Client: Which surface of the target does my nanobody cover? The target is a metal-sensing transcriptional repressor from an unclassified Leptolyngbya, possibly just one domain.

Target: MKTPPTPHCPDHQRRLRAVVKRLVIELGHLEHSLADGLQDANIRAAATGLDTAIDCLNEHLANCRDRAAHRAA

Starting nanobody: QVQLVETGGGLVQAGGSLRLSCAASGNISTIRIMGWFRQAPGKQRELVAAIALLGKTKYADSVKGRFTISRDNTKGSVYLQMNSLKPEDTAVYYCAAADATGGWYDYDYWGRGTQVTVSS

Co-folded model of the target and the binder:
């Protein structure tokens, strides 16, 4: 007997949470480089880009939680 | 795995200043946002100020211009400089930290709080 896949895979959300955690760690490394006086425009742009990417992923994850809460209700 | 310890609370006269400190320990490498919340008796807990890893800040309107949040990423510490204190600022102040997937409003770790009392 086959069961259809669910629309929101818990493995998908778990993988994205792991990605976000790794990106925050790397953002900390770039921030440390900036604080140590590496005032490079490309490093600053990379850190800002990572920060934006984390916001986007967290928005996606927040929307998944909202949809799950509506279904349970 | 993250522990937060607040210090610096106390009793102060209106118009005075206090500086709150929060030390974070444990596995803090995934903490992106730290902040201060406060709760007065009979009121809901409210965000006072928050600071992200790259230094972006948010403040409650009621404290803007009087309070300054700052962060020492090397020490894992967050500070709240509170100037021009008013009796309305009387509350328990809580340090909080958001894990990597938390936002400005979803905090995973909380300190026990420190009392701030502003007298007339």
């Amino acid at each position: 007997m086959k069961t259809p896949p669910t629309p929101h895979c818990p493995d998908h959300q778990r993988r994205l949470r792991a990605v976000v955690k790794r990106l925050v760690i790397e953002l900390g490394h770039l921030e440390h480089s900036l604080a140590d006086g590496l005032q490079d425009a490309n490093i600053r742009a990379a850190a800002t880009g990572l920060d934006t990417a984390i916001d986007c992923l967290n928005e996606h994850l927040a929307n998944c939680r909202d949809r799950a809460a509506h279904r349970a209700a | 795995q993250v522990q937060l310890v607040e210090t610096g609370g106390g009793l102060v006269q209106a118009g005075g200043s206090l500086r709150l400190s929060c030390a974070a320990s444990g596995n803090i490498s995934t903490i992106r946002i730290m902040g201060w919340f406060r709760q007065a008796p009979g009121k809901q807990r409210e965000l006072v100020a928050a600071i992200a890893l790259l230094g972006k800040t948010k403040y409650a309107d009621s404290v803007k211009g009087r309070f300054t949040i700052s962060r020492d990423n090397t020490k894992g510490s967050v500070y709240l400089q509170m100037n021009s204190l008013k009796p309305e600022d009387t509350a328990v102040y809580y340090c909080a930290a958001a894990d990597a997937t938390g936002g400005w409003y979803d905090y995973d770790y909380w300190g026990r709080g420190t009392q701030v009392t502003v007298s007339s």

Consultant: It covers a helical face where the target's greasy V20, V24, L27 and I54 lie among charged residues such as K21, E31, D51 and D55. Numbering is sequential along each chain, with no antibody scheme. All structures and binding effects here are computed, not measured. Each variant is compared with the template, the best design so far.

Client: Take R to Y at position 32, A to R at 52 and T to G at 101. Is predicted binding stronger, weaker or unchanged?

Consultant: Stronger, so this becomes the template. In CDR1, R32 forms salt bridges with the target's D51 and D55; Y32 instead packs against V24, D51 and I54 and hydrogen-bonds to D51. R52 in CDR2 takes over the bridge to D55. In CDR3, G101 gives up threonine's packing on R17 and V20 but hydrogen-bonds to N58 through its backbone. The pose shifts too, and no single mutation can take the credit.

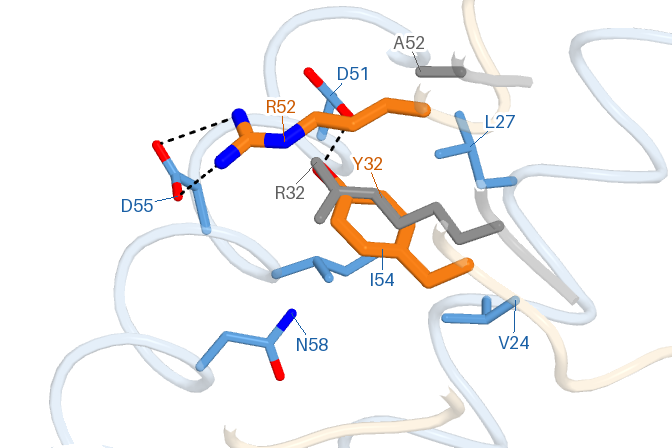
R to Y at position 32 and A to R at 52 near the target's D51 and D55, with old side chains gray, new ones orange and target residues blue. These views use one predicted model apiece and draw its polar contacts as dashes; some don't hold up in repeat predictions, and the text doesn't count them.

Client: After Y to W at position 32, does predicted binding go down?

Consultant: No, it stays about level, and the template stands. Tryptophan keeps the hydrogen bond to the target's D51 and the packing on V24 and I54, while reaching D55 and N58. Either polar aromatic seems to fit.

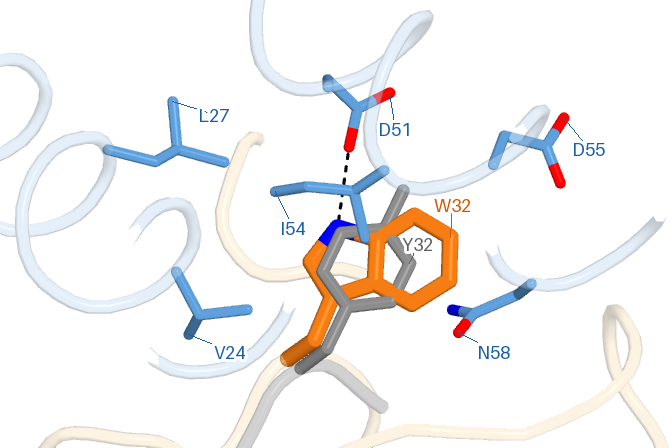
Y to W at position 32, with the target's V24, D51 and I54.

Client: Would T to S at position 30, L to I at 53 and G to M at 101 hurt the modelled grip?

Consultant: Yes, greatly. S30 only grazes the target, where threonine rests on K21 and I25. I53 adds contact with E31, and M101 packs against R17, V20 and L61 but loses the bond to N58. The pose shifts, and the binder's D99 loses its salt bridge to K21. The added packing apparently cannot compensate.

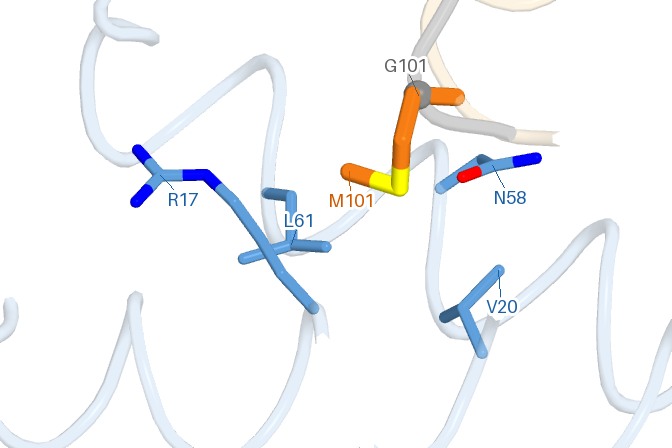
G to M at position 101 near the target's R17, V20 and L61, with the old binder laid onto the new pose.

Client: Might Y to V at position 32, G to I at 101 and D to Q at 106 be expected to bind more poorly?

Consultant: Yes, far more poorly, and the prediction yields no reliable pose. Valine cannot make tyrosine's hydrogen bond to the target's D51, and isoleucine may crowd the loop near N58, but these are guesses. D106 has no steady contact to lose in this template.

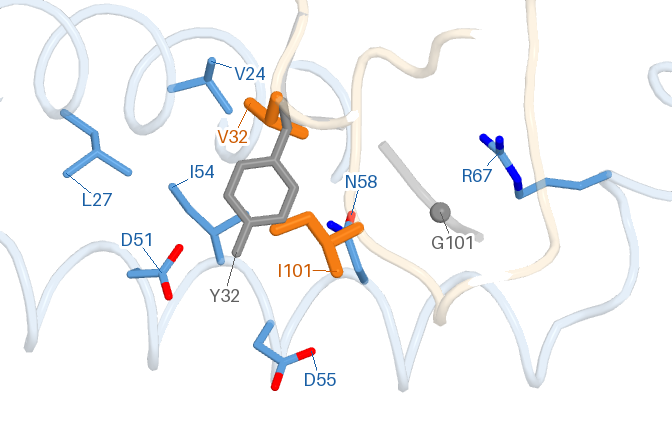
G to I at position 101 and Y to V at 32, laid onto the earlier pose near the target's D51 and N58.

Client: Do S to L at position 29, G to N at 101 and Y to D at 105 strengthen predicted binding?

Consultant: No, it gets weaker. Residue 29 still only brushes the target's V24 and I25, residue 101 keeps its backbone bond to N58, and residue 105 has no steady partner either way. The contacts leave this loss unexplained.

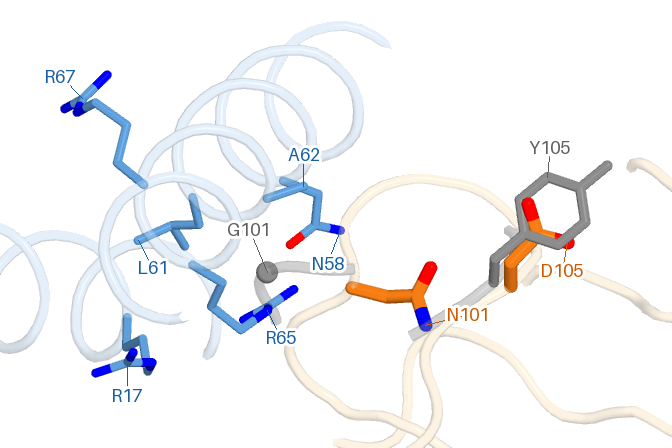
G to N at position 101 and Y to D at 105, with the target's N58, A62 and R65.

Client: Where does the prediction put G to D at position 101 alone: stronger, weaker or unchanged?

Consultant: Weaker, although aspartate keeps the bond to the target's N58 and adds a salt bridge to R65. Perhaps the loop needs glycine's flexibility or small size, which would fit the other variants here too.

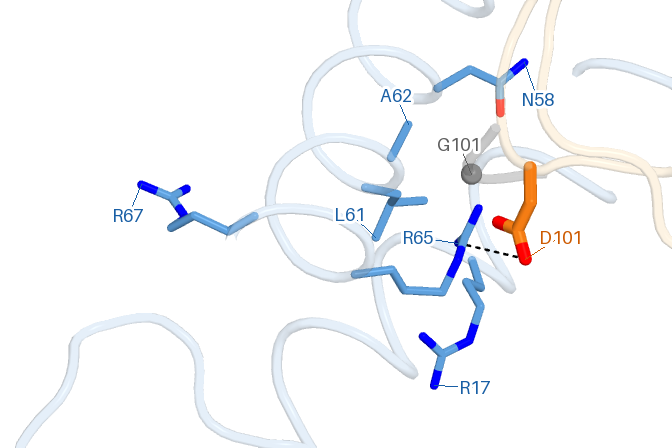
G to D at position 101, with the target's N58 and R65.

Client: With G to S at position 102, does computed binding drop?

Consultant: No, it stays about level. Glycine skims the target's N58 and A62, and serine just N58. Elsewhere, the binder's Y32 gains a bond to the D51 backbone while L54 loses contact with L27. The template keeps glycine.

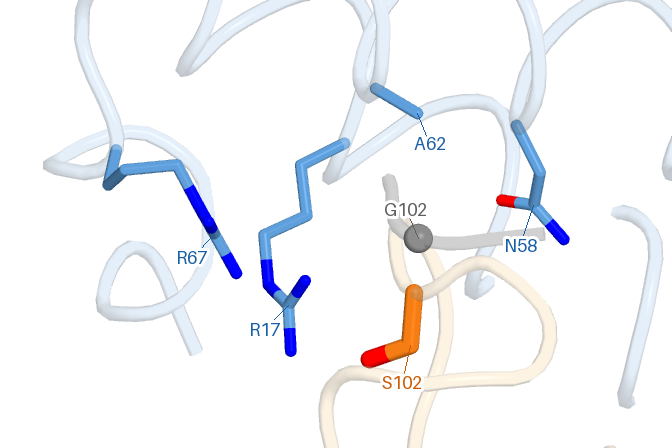
G to S at position 102, with the target's N58 and A62.

Client: Would Y to H at position 107 hurt the predicted hold?

Consultant: No, it should hold steady. Neither ring has a lasting target contact. The binder's D99 lets go of K21 while A100 settles against K21 and V24, suggesting that this salt bridge is dispensable. The template is unchanged.

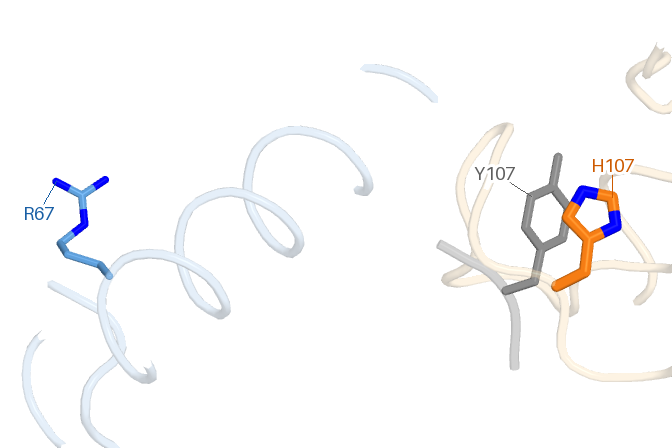
Y to H at position 107, with the target's R67.

Client: Should I expect poorer binding from L to R at position 54, D to K at 99 and Y to L at 105?

Consultant: Yes, far poorer, with no trustworthy pose. The binder's L54 nestles among the target's L27, E31, A47 and D51, a spot that may suit leucine better than a long, charged chain. K99 puts a positive charge where aspartate pairs with K21, while Y105 has no steady contact. The effects cannot be separated.

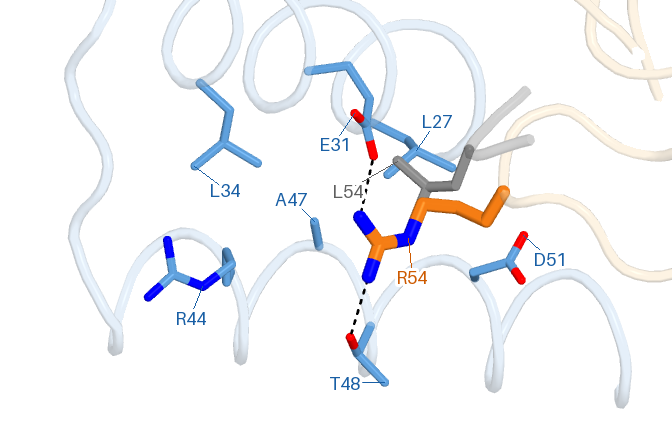
L to R at position 54, with the target's L27, E31, A47 and D51.

Client: Do S to R at position 29, I to V at 33 and A to P at 98 tighten the modelled hold?

Consultant: Yes, and all three enter the template. Where serine hardly reaches the target, R29 lies against G28 and H32 and forms a salt bridge with E31. The binder's L53 also gains G28 and E31, while some packing on V20, K21 and I25 goes. Residues 33 and 98 make no steady contact but could shape the loops, so arginine's credit is only an inference.

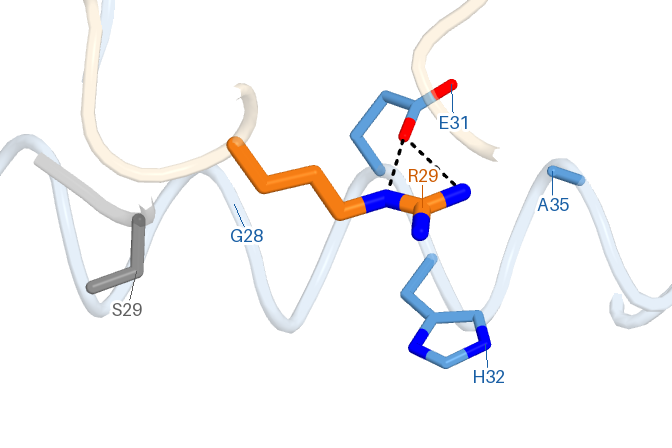
S to R at position 29 near the target's G28, E31 and H32, with the old binder laid onto the new pose.

Client: Now Y to R at position 32, V to I at 33 and R to A at 52. Is the prediction stronger, weaker or unchanged?

Consultant: Weaker. These restore starting residues. R32 bridges to the target's D51 and D55 but lacks tyrosine's packing on L27 and D51, and A52 loses arginine's bridges to both aspartates. Residue 33 stays out of contact. It seems better to have a ring at 32 and supply the charge from 52.

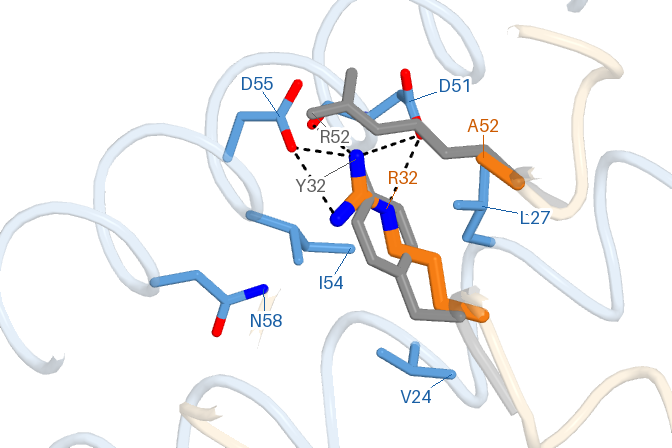
Y to R at position 32 and R to A at 52, with the target's L27, D51 and D55.

Client: Does predicted binding fall after L to K at position 53?

Consultant: Yes, it falls. Leucine lies against the target's L27, G28 and E31. Lysine trades G28 for V24 and forms a salt bridge with E31, but the binder's R29 loses its own bridge and its packing. The two positive side chains may compete for one glutamate.

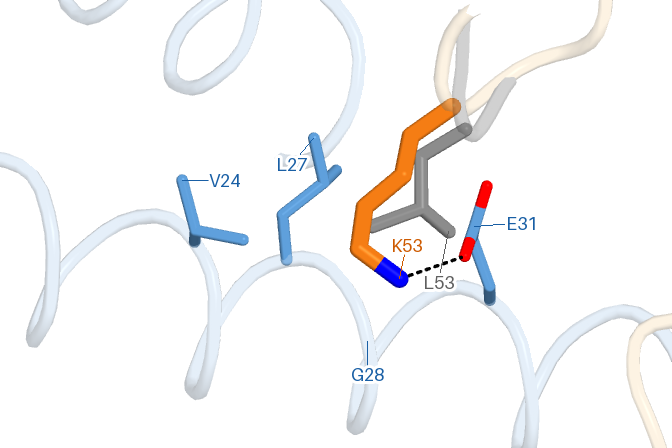
L to K at position 53, with the target's V24, L27, G28 and E31.

Client: Would Y to F at position 32, L to P at 53 and D to N at 99 loosen the computed grip?

Consultant: Yes, severely. Phenylalanine keeps the packing but, lacking a hydroxyl, loses the hydrogen bonding to the target's D51. Proline retains only L27, and the binder's R29 again loses its contacts. Residue 99 has no steady partner before or after. Either of the first two mutations could be responsible.

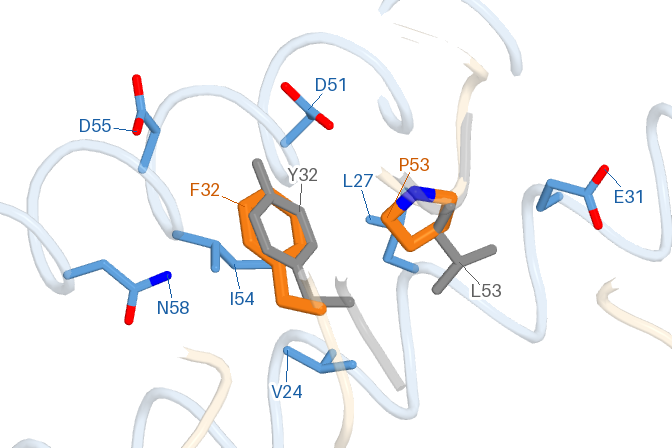
Y to F at position 32 and L to P at 53, with the target's L27, E31 and D51.

Client: Might I to T at position 31, L to G at 54 and G to N at 103 bind less well in the prediction?

Consultant: Yes, much less well, and no dependable pose emerges. I31 and G103 only graze the target's V24 and N58, respectively. Glycine at 54 removes the whole side chain that sits among L27, E31, A47 and D51, making it the likeliest cause, though it is not isolated.

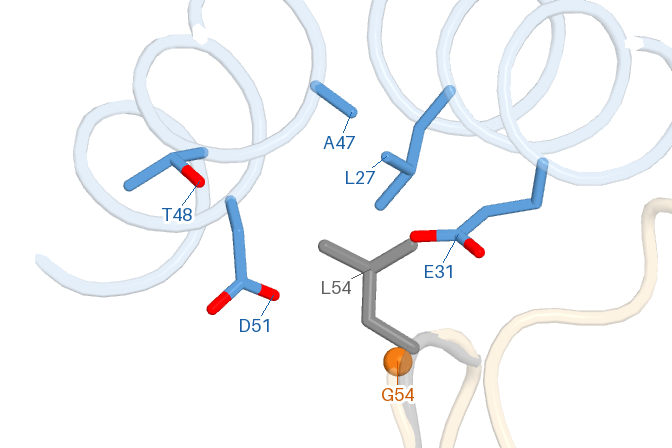
L to G at position 54, with the target's L27, E31, A47 and D51.

Client: Does W to Y at position 104 strengthen predicted binding?

Consultant: Yes, and it joins the template. Tryptophan has no steady contact, and tyrosine merely brushes the target's D55. However, the binder's Y105 now packs on A62, and the backbone bond to N58 passes from G102 to G101. The smaller ring may let CDR3 settle better.

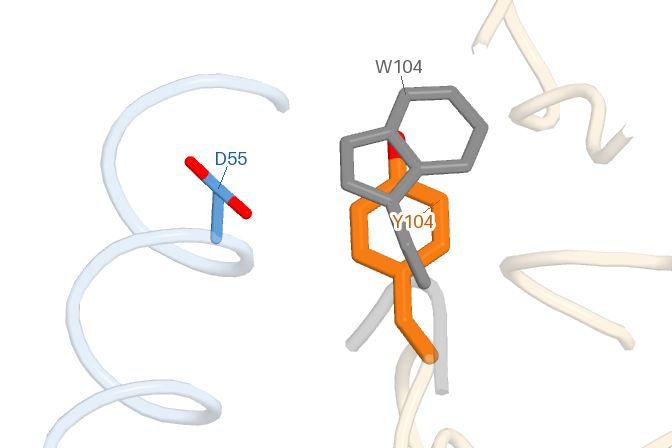
W to Y at position 104, with the target's D55.

Client: And R to Y at position 29: stronger, weaker or unchanged in the prediction?

Consultant: Far weaker. Tyrosine packs against the target's G28, E31 and H32 but cannot form the salt bridge, and the binder's framework residue N73 loses its hydrogen bond and packing with E31. Packing alone seems a poor substitute for charge here.

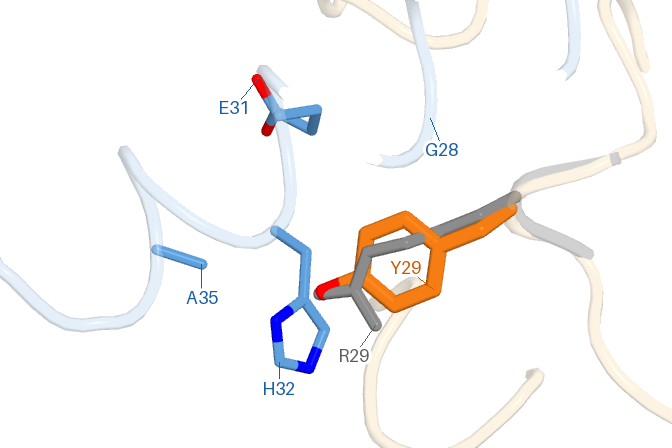
R to Y at position 29, with the target's G28, E31 and H32.

Client: Which design comes out best overall?

Consultant: The template carrying R29, Y32, V33, R52, P98, G101 and Y104. It has a confidently modelled interface and is predicted to bind far better than the start.

Final nanobody: QVQLVETGGGLVQAGGSLRLSCAASGNIRTIYVMGWFRQAPGKQRELVAAIRLLGKTKYADSVKGRFTISRDNTKGSVYLQMNSLKPEDTAVYYCAAPDAGGGYYDYDYWGRGTQVTVSS

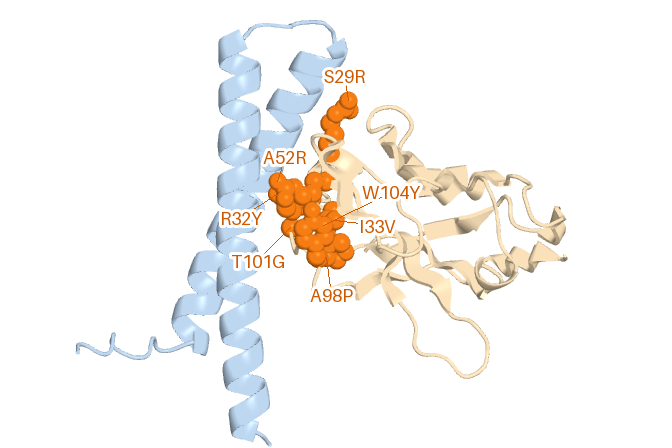
The final complex, with the target pale blue, the binder pale orange and side chains that differ from the start as orange spheres.

Client: So what does this target want from a binder?

Consultant: The predictions favor arginine at binder position 29 for the target's E31, and at 52 for D51 and D55. At 32 they favor an aromatic that can hydrogen-bond to D51 while covering V24 and I54. Leucines at 53 and 54 cover L27 and its neighbors, and N73 also holds E31.

In CDR3, they favor glycine at 101, bonded to the target's N58, and tyrosine over tryptophan at 104. Y105 meets E59 and A62, and D106 pairs with R65. Positions 102 and 107 tolerate the modest changes tried.

They argue against side chains at 101, lysine at 53, tyrosine at 29 and, less certainly, replacing L54 or losing the hydrogen bond from 32. A new salt bridge alone does not guarantee better predicted binding.